Minibinder variants against a glutaredoxin-like protein

The target is a glutaredoxin-like protein from sordariomyceta.

Target sequence: MRASSHLLQQACRITLFTRENCGLCTRAKSALSAVWDSRPFEYREVDIVKPEARRWRDLYDFDVPVAHISKTGAPEEDPKLASAAVKLMHRFTPEDVKAKMDAVEATPLKP

Starting binder sequence: LEDEVRNFMNGFRYRFQEEYPGASEQQQRRAERIARRVLREYLRQEGPPESYGPLAKEIMRVVEQELGQQQQQ

Computed backbone of the complex, before any changes:
């Protein structure tokens, strides 16, 4: 039996925690875009300034951009579990992103 | 280095306004000046920290101390 590549989701989901007026955040988006061109992932953004993102703002207010890298099928992002998340912060290159994606893809699901 | 400072100061501005909503524009500007100074000194000596949370707390303490001081002499 042949599985079509179109039936498979991207292996990773990347959630970028960001805010407006953030030069480092703009660079992070560029790095992610560069990776996506050759290695697509499910992409989510969280604007930490939004009222509904208060818990994330409390965590990452001074650290954005923050990127969480997870398997696409992983549970929804939970601020209580942020310390355990595979992540990149502040500055990261396309190579840094790919390294985290490799690590996530190689790791079995965690408890 | 300047991107790190700008990034931090964006967060600082929001946090200061949350903590001190009644601060005057002058107090805001002075708070930002103090914070930027302390941050730049830290980054030059220690480099960027793994997380800015603890540093931000220390910087806020310095800001509060300097703003709370009336130059009595």
């Amino acid at each position: 039996m042949r599985a079509s590549s179109h039936l498979l989701q991207q292996a990773c989901r990347i959630t970028l925690f960001t805010r407006e007026n953030c030069g480092l955040c703009t660079r992070a988006k560029s790095a992610l875009s560069a990776v996506w061109d050759s290695r697509p992932f499910e992409y989510r953004e969280v604007d930490i300034v939004k009222p509904e993102a208060r818990r994330w703002r409390d965590l990452y207010d001074f650290d954005v951009p923050v990127a969480h890298i997870s398997k696409t099928g992983a549970p929804e992002e939970d601020p209580k579990l942020a310390s355990a998340a595979v992540k990149l912060m502040h500055r990261f290159t396309p190579e840094d992103v790919k390294a985290k994606m490799d690590a996530v893809e190689a790791t079995p699901l965690k408890p | 280095l300047e991107d790190e400072v700008r990034n931090f100061m964006n967060g600082f501005r929001y946090r200061f306004q949350e903590e001190y909503p009644g601060a005057s524009e002058q107090q805001q500007r002075r708070a930002e000046r103090i914070a930027r100074r302390v941050l730049r000194e830290y980054l030059r000596q220690e480099g960027p920290p793994e997380s800015y949370g603890p540093l931000a707390k220390e910087i806020m303490r310095v800001v509060e101390q300097e703003l709370g001081q009336q130059q009595q002499q």

All structures and effects described here are computed predictions, and no binding was measured.

1. Ala56Gly is predicted to stabilize the complex. Ala56, in the binder's third helix, rests against target Phe62, whereas glycine only grazes the ring. Removing the methyl group may let the helix settle more comfortably around Phe62. This variant becomes the parent, the best design so far, on which the next substitution is made.

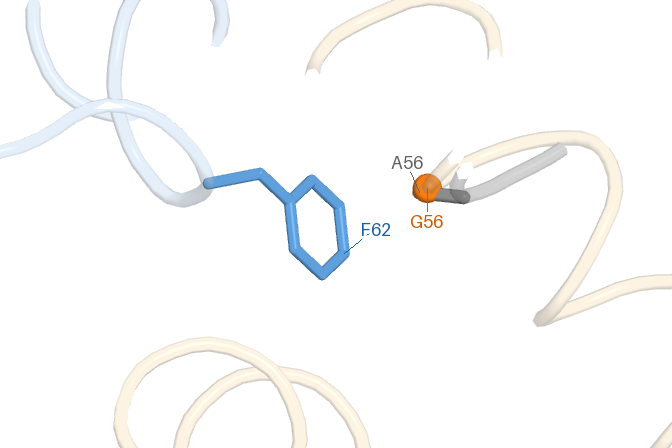
Binder Ala56Gly beside target Phe62, with the old side chain in gray, the new one in orange and target residues in blue. Here and below, any dashes link polar atoms that lie close in one sampled model; the text follows the consensus of the predictions, so the two can differ.

2. Tyr52Asp is predicted to be very harmful. Tyr52, also in helix 3, lies against target Phe62 and His90 and hydrogen-bonds through its backbone to target Asp63. With aspartate, the binder cannot be placed reliably on the target. The likely cause is the loss of a broad aromatic surface, perhaps made worse by a negative charge near Asp63. The parent keeps Tyr52.

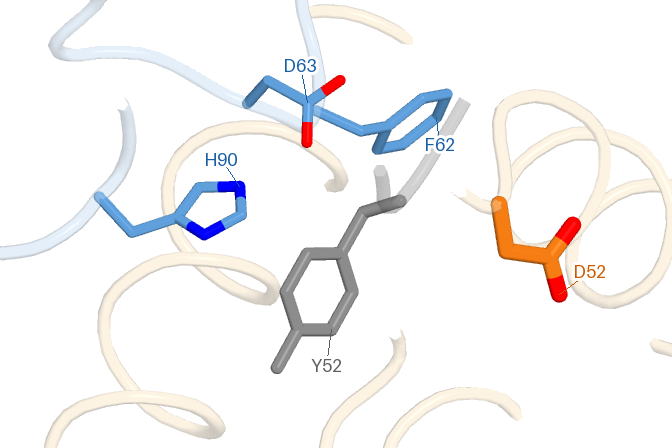
Tyr52Asp overlaid on the parent's pose, with target Phe62, Asp63 and His90.

3. With Gly11Ala, predicted affinity increases. Gly11, in the binder's first helix, makes only glancing contact with target Arg19, Asp61 and Phe62, while the new methyl group sits against Phe62. It probably fills a small gap, and alanine also favors a helix more than glycine does. Ala11 is carried forward.

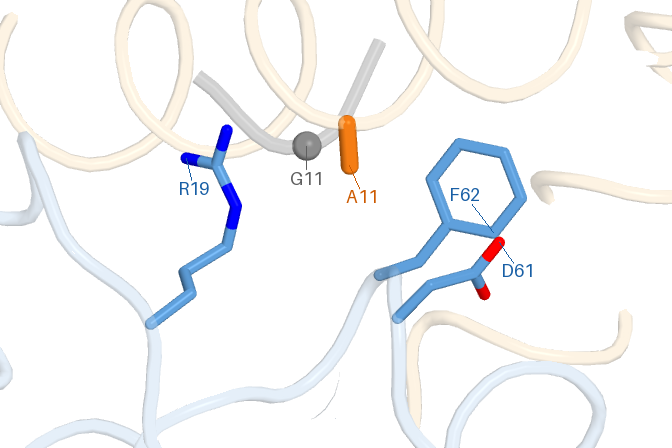
Gly11Ala with target Arg19, Asp61 and Phe62.

4. Asn10Pro scores below the parent and is dropped. Both residues merely brush target Arg19 and Asn21, but earlier in helix 1, binder Glu4 loses its salt bridge to target Arg91 and binder Asn7 loses its hydrogen bond to the backbone of target Val64. Proline has no amide hydrogen to donate within a helix, so it plausibly distorts this stretch and displaces those residues.

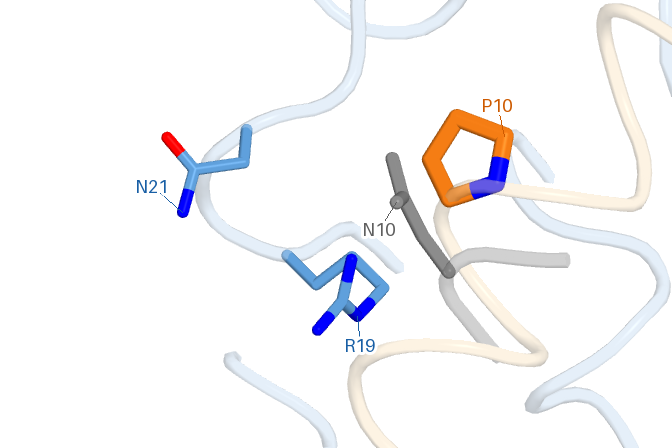
Asn10Pro with target Arg19 and Asn21.

5. Glu4Arg is predicted to destabilize the complex. Glu4, near the start of helix 1, forms a salt bridge with target Arg91, and arginine finds no lasting partner in its place. The loss of that charge pair probably accounts for the result, and Glu4 stays.

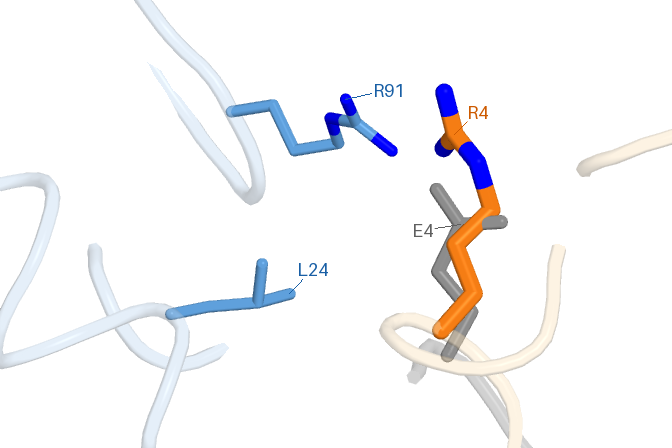
Glu4Arg with target Leu24 and Arg91.

6. Predicted affinity decreases sharply with Phe8Tyr. Either ring, projecting from helix 1, lies against target Phe62, so the contacts do not explain the change. One possibility is that the added hydroxyl has no room or no hydrogen-bonding partner in a tight, nonpolar spot. The parent retains Phe8.

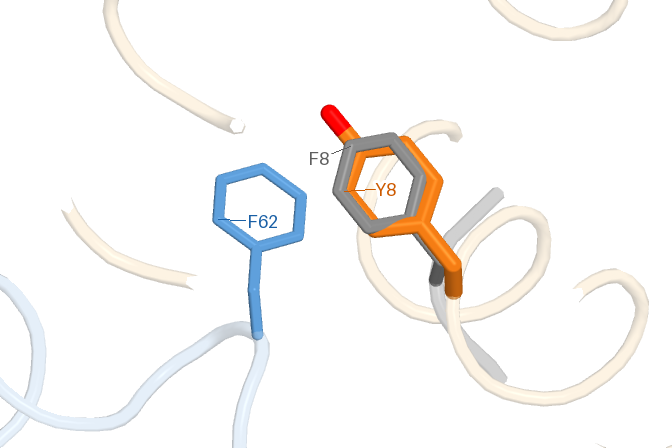
Phe8Tyr with target Phe62.

7. Arg15Pro scores far below the parent and is discarded. Arg15, in helix 1, pairs its charged tip with target Asp61 and also leans on target Phe62. The proline variant has no dependable modelled binding position. Proline cannot make the salt bridge and probably disrupts the helix as well.

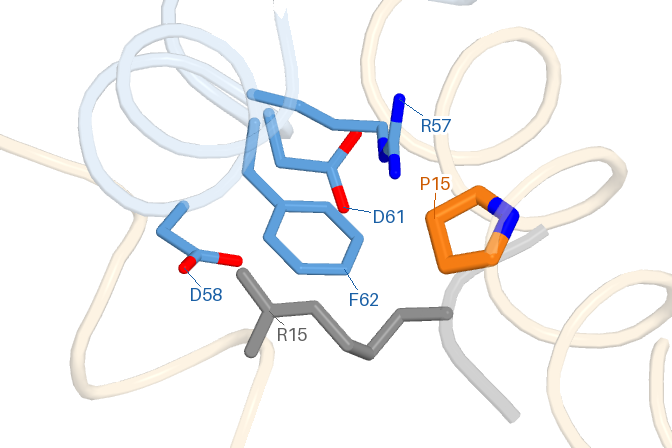
Arg15Pro with target Arg57, Asp58, Asp61 and Phe62.

8. Arg15Tyr is predicted to be harmful. Tyrosine preserves the contact with target Phe62 but gives up the salt bridge to target Asp61. This suggests that covering the ring is not enough at this position and that the positive charge contributes. Arg15 remains.

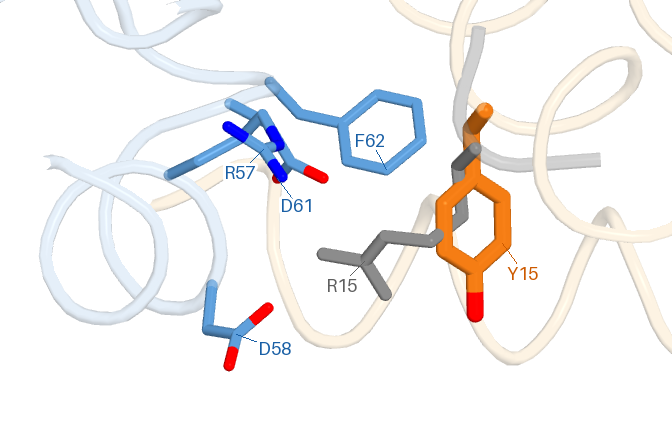
Arg15Tyr with target Arg57, Asp58, Asp61 and Phe62.

9. Tyr52Ile is predicted to destabilize the complex severely, and it is not kept. As with aspartate, the prediction yields no trustworthy arrangement of the two proteins. Because a nonpolar replacement also fares badly, charge alone is unlikely to explain the sensitivity of this position. The reach and flat face of tyrosine, spanning target Phe62 and His90, seem to be what matters.

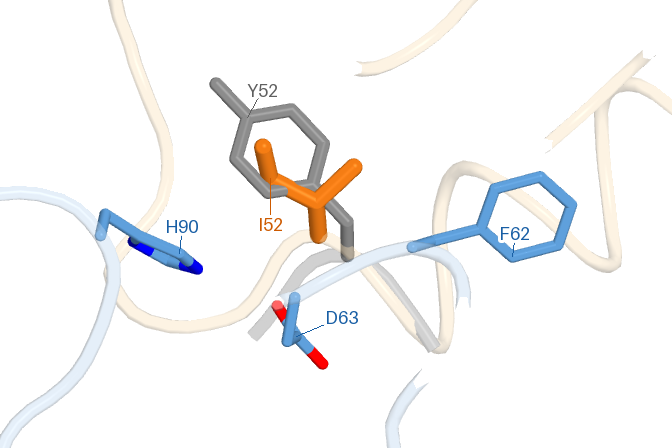
Tyr52Ile with target Phe62, Asp63 and His90.

10. With Asn10Arg, predicted affinity decreases. Where asparagine makes only slight contact in the parent, arginine lies along target Arg19 and hydrogen-bonds to the backbone of target Asn21. These added contacts do not account for a loss, though placing a positive side chain next to Arg19 may cost more than they return. Asn10 is left in place.

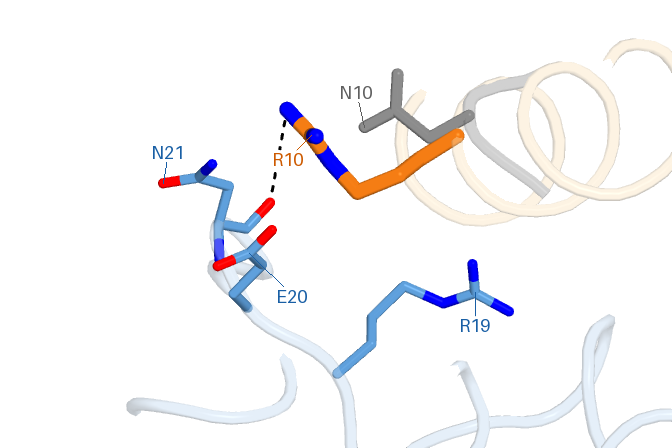
Asn10Arg with target Arg19, Glu20 and Asn21.

11. Gly56Phe is predicted to be highly harmful. Gly56 sits just at the edge of target Phe62, and with phenylalanine there the binder no longer docks in a well-defined way. Glycine scores above alanine, and the bulky ring far below glycine, which suggests that there is very little room for a side chain. The parent keeps Gly56.

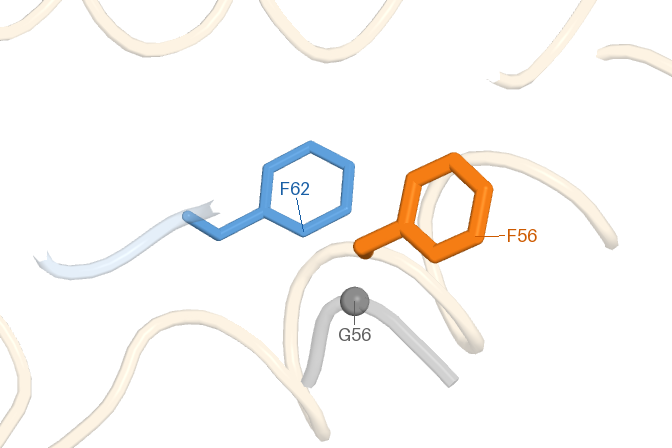
Gly56Phe with target Phe62.

12. Asn10Ala is predicted to be harmless, scoring about level with the parent. Alanine still grazes target Arg19 and loses only a faint contact with target Asn21. The asparagine side chain thus appears dispensable, and the earlier losses here more likely reflect what proline and arginine introduce. With no gain, the parent is unchanged.

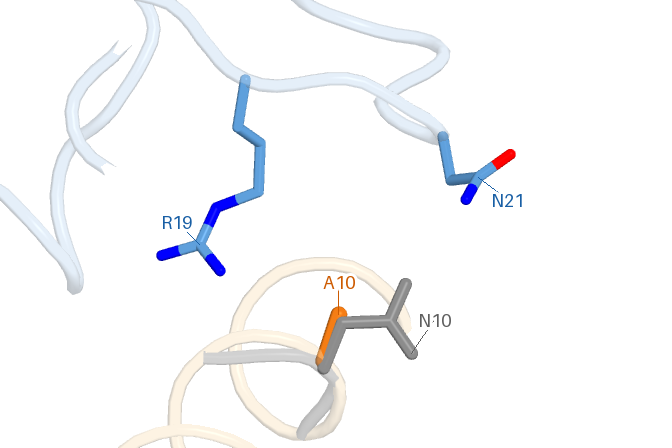
Asn10Ala with target Arg19 and Asn21.

13. Tyr14Arg scores below the parent. Tyr14, in helix 1, rests on target Val49 and Arg57. Arginine keeps the Val49 contact, loses the one with Arg57 and brings its positive charge near target Arg19. Repulsion is a reasonable explanation, and the substitution is not adopted.

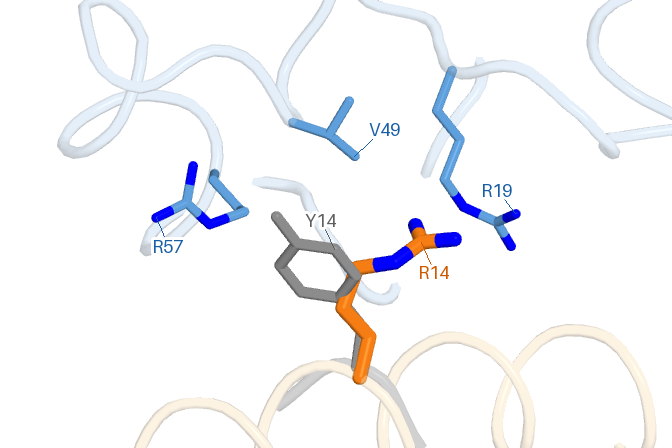
Tyr14Arg with target Arg19, Val49 and Arg57.

14. Glu18Arg is predicted to destabilize the complex. Glu18, one turn further along helix 1, forms a salt bridge with target Arg57. Reversing the charge puts two positive groups side by side, presumably turning attraction into repulsion. Glu18 is retained.

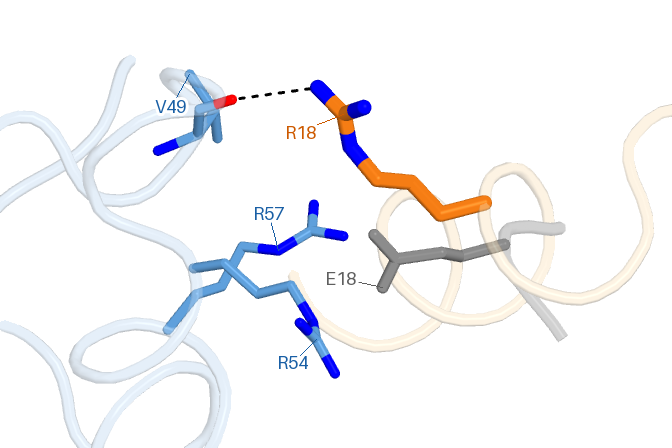
Glu18Arg with target Val49, Arg54 and Arg57.

15. Tyr14Asp/Val38Leu increases predicted affinity. Asp14 gives up the tyrosine's contacts with target Val49 and Arg57 and forms a salt bridge with target Arg19. Binder position 38, in helix 2, has no persistent contact with the target as either valine or leucine. The new charge pair is an appealing explanation, given the result with Arg14, but leucine could also help the binder's own fold, and neither substitution is tested alone. Both enter the parent.

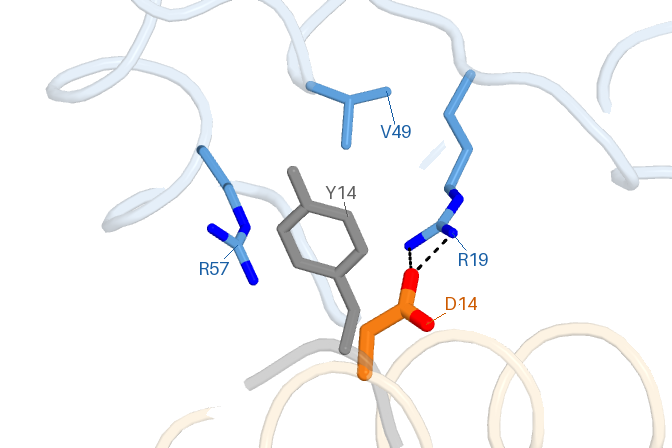
Tyr14Asp with target Arg19, Val49 and Arg57.

16. Phe12His/Arg15Lys is predicted to be harmful. In helix 1, His12 skims target Phe62 just as Phe12 does, while Lys15 keeps the salt bridge to target Asp61 and lies against Phe62. The contacts offer no clear reason for the decline. Histidine may suit the binder's own packing less well, or lysine may be an imperfect stand-in for arginine, but the effects cannot be separated. Neither is carried forward.

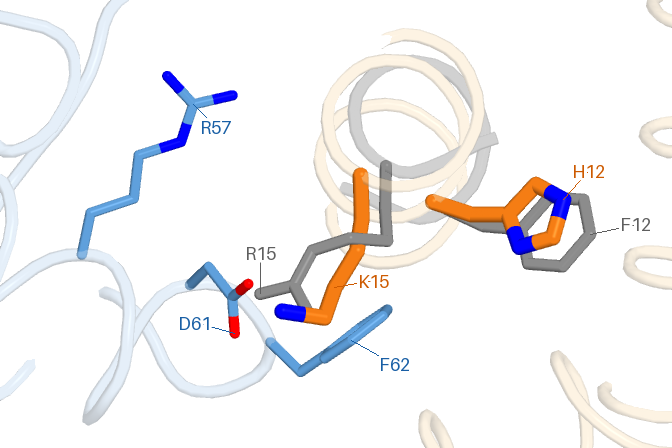
Phe12His/Arg15Lys with target Arg57, Asp61 and Phe62.

17. Gly53Arg is predicted to stabilize the complex greatly. Gly53, in helix 3, has only marginal contact with target Phe62 and Asp63. Arginine reaches further, hydrogen-bonding to the backbone of target Asp58 and lying against target Leu59. Its long aliphatic stem and hydrogen-donating tip appear well matched to a patch that glycine leaves unused, and its charge may also suit the nearby aspartates. This variant is the new parent.

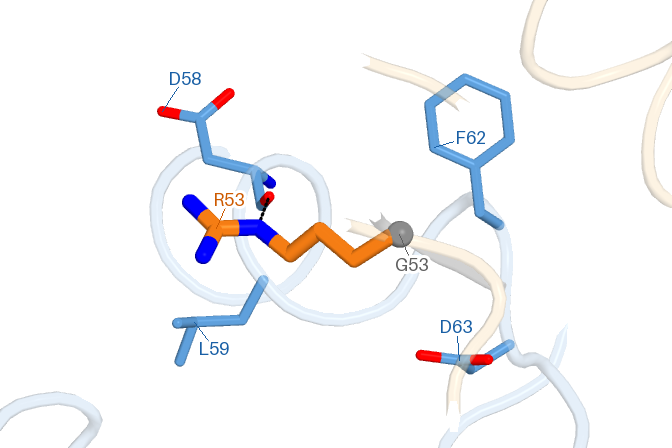
Gly53Arg with target Asp58, Leu59, Phe62 and Asp63.

18. Predicted affinity decreases with Arg15Glu. In this parent, Arg15 hydrogen-bonds to the backbone of target Asp58, in addition to pairing with Asp61 and leaning on Phe62. Glutamate keeps only the Phe62 contact and sets a negative charge beside Asp61, while binder Arg53 loses its contact with target Leu59. As with tyrosine, the result points to a need for positive charge here, and Arg15 stays.

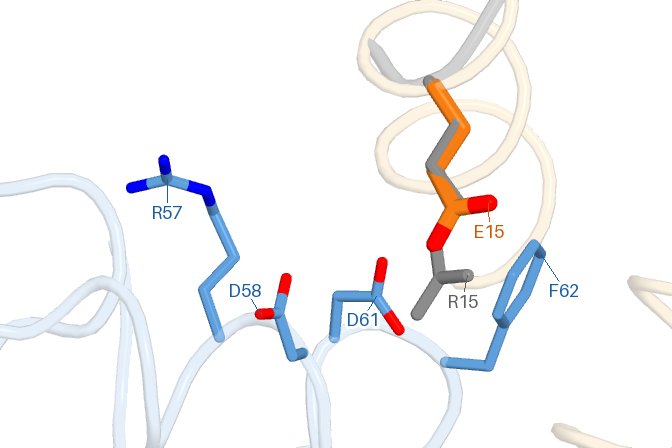
Arg15Glu with target Arg57, Asp58, Asp61 and Phe62.

19. Glu50Ile leaves predicted affinity essentially unchanged. In the binder loop leading into helix 3, both side chains only brush target Met89 and His90. The position seems too peripheral for either charge or nonpolar bulk to count for much. The parent keeps Glu50.

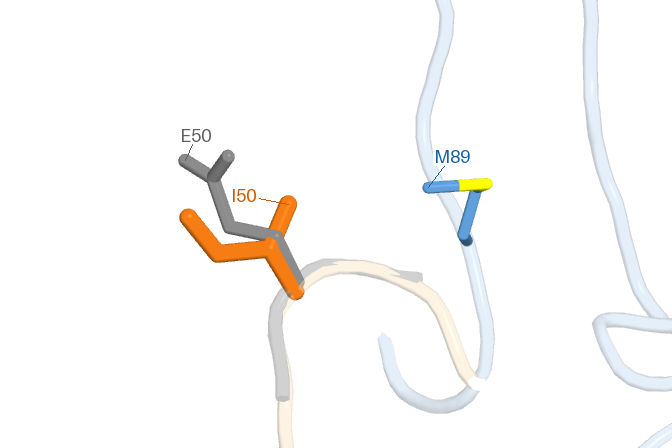
Glu50Ile with target Met89.

The best design overall is variant 17, which carries Gly11Ala/Tyr14Asp/Val38Leu/Gly53Arg/Ala56Gly. It scores far above the starting binder, and its interface is predicted with confidence.

Final binder sequence: LEDEVRNFMNAFRDRFQEEYPGASEQQQRRAERIARRLLREYLRQEGPPESYRPLGKEIMRVVEQELGQQQQQ

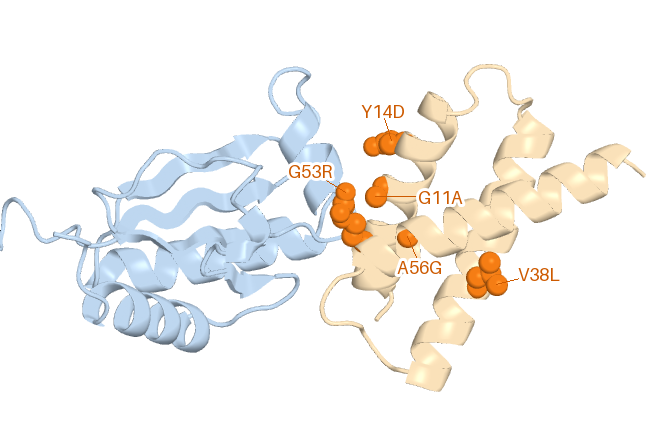
The whole final complex, with the target in pale blue, the binder in pale orange and side chains that differ from the start as orange spheres.

The predictions favor a binder that fits closely around target Phe62, using helices 1 and 3. On the binder, this means phenylalanine at position 8, a small methyl group at 11, tyrosine at 52 to span Phe62 and His90, and glycine at 56. Arginine is favored at 15, where it pairs with target Asp61, and at 53, where it covers target Leu59. Both arginines also hydrogen-bond to the backbone of target Asp58.

Around this center, the predictions favor acidic binder residues facing the target's arginines: Glu4 for Arg91, Glu18 for Arg54 and Arg57, and probably Asp14 for Arg19, although that substitution is only seen together with Val38Leu. Binder Asp3, which pairs with target Arg27, binder Asn7, which contacts target Leu24 and Val64, and binder Ser51, which hydrogen-bonds to target Asp63, also contribute contacts but are never varied. Alanine at 10 and isoleucine at 50 are tolerated without gain.

The changes predicted to be harmful, and so best avoided, are proline within helix 1, arginine at binder positions 4, 10, 14 or 18, loss of the positive charge at 15, an added hydroxyl at 8, a bulky side chain at 56, and a smaller, nonaromatic one at 52.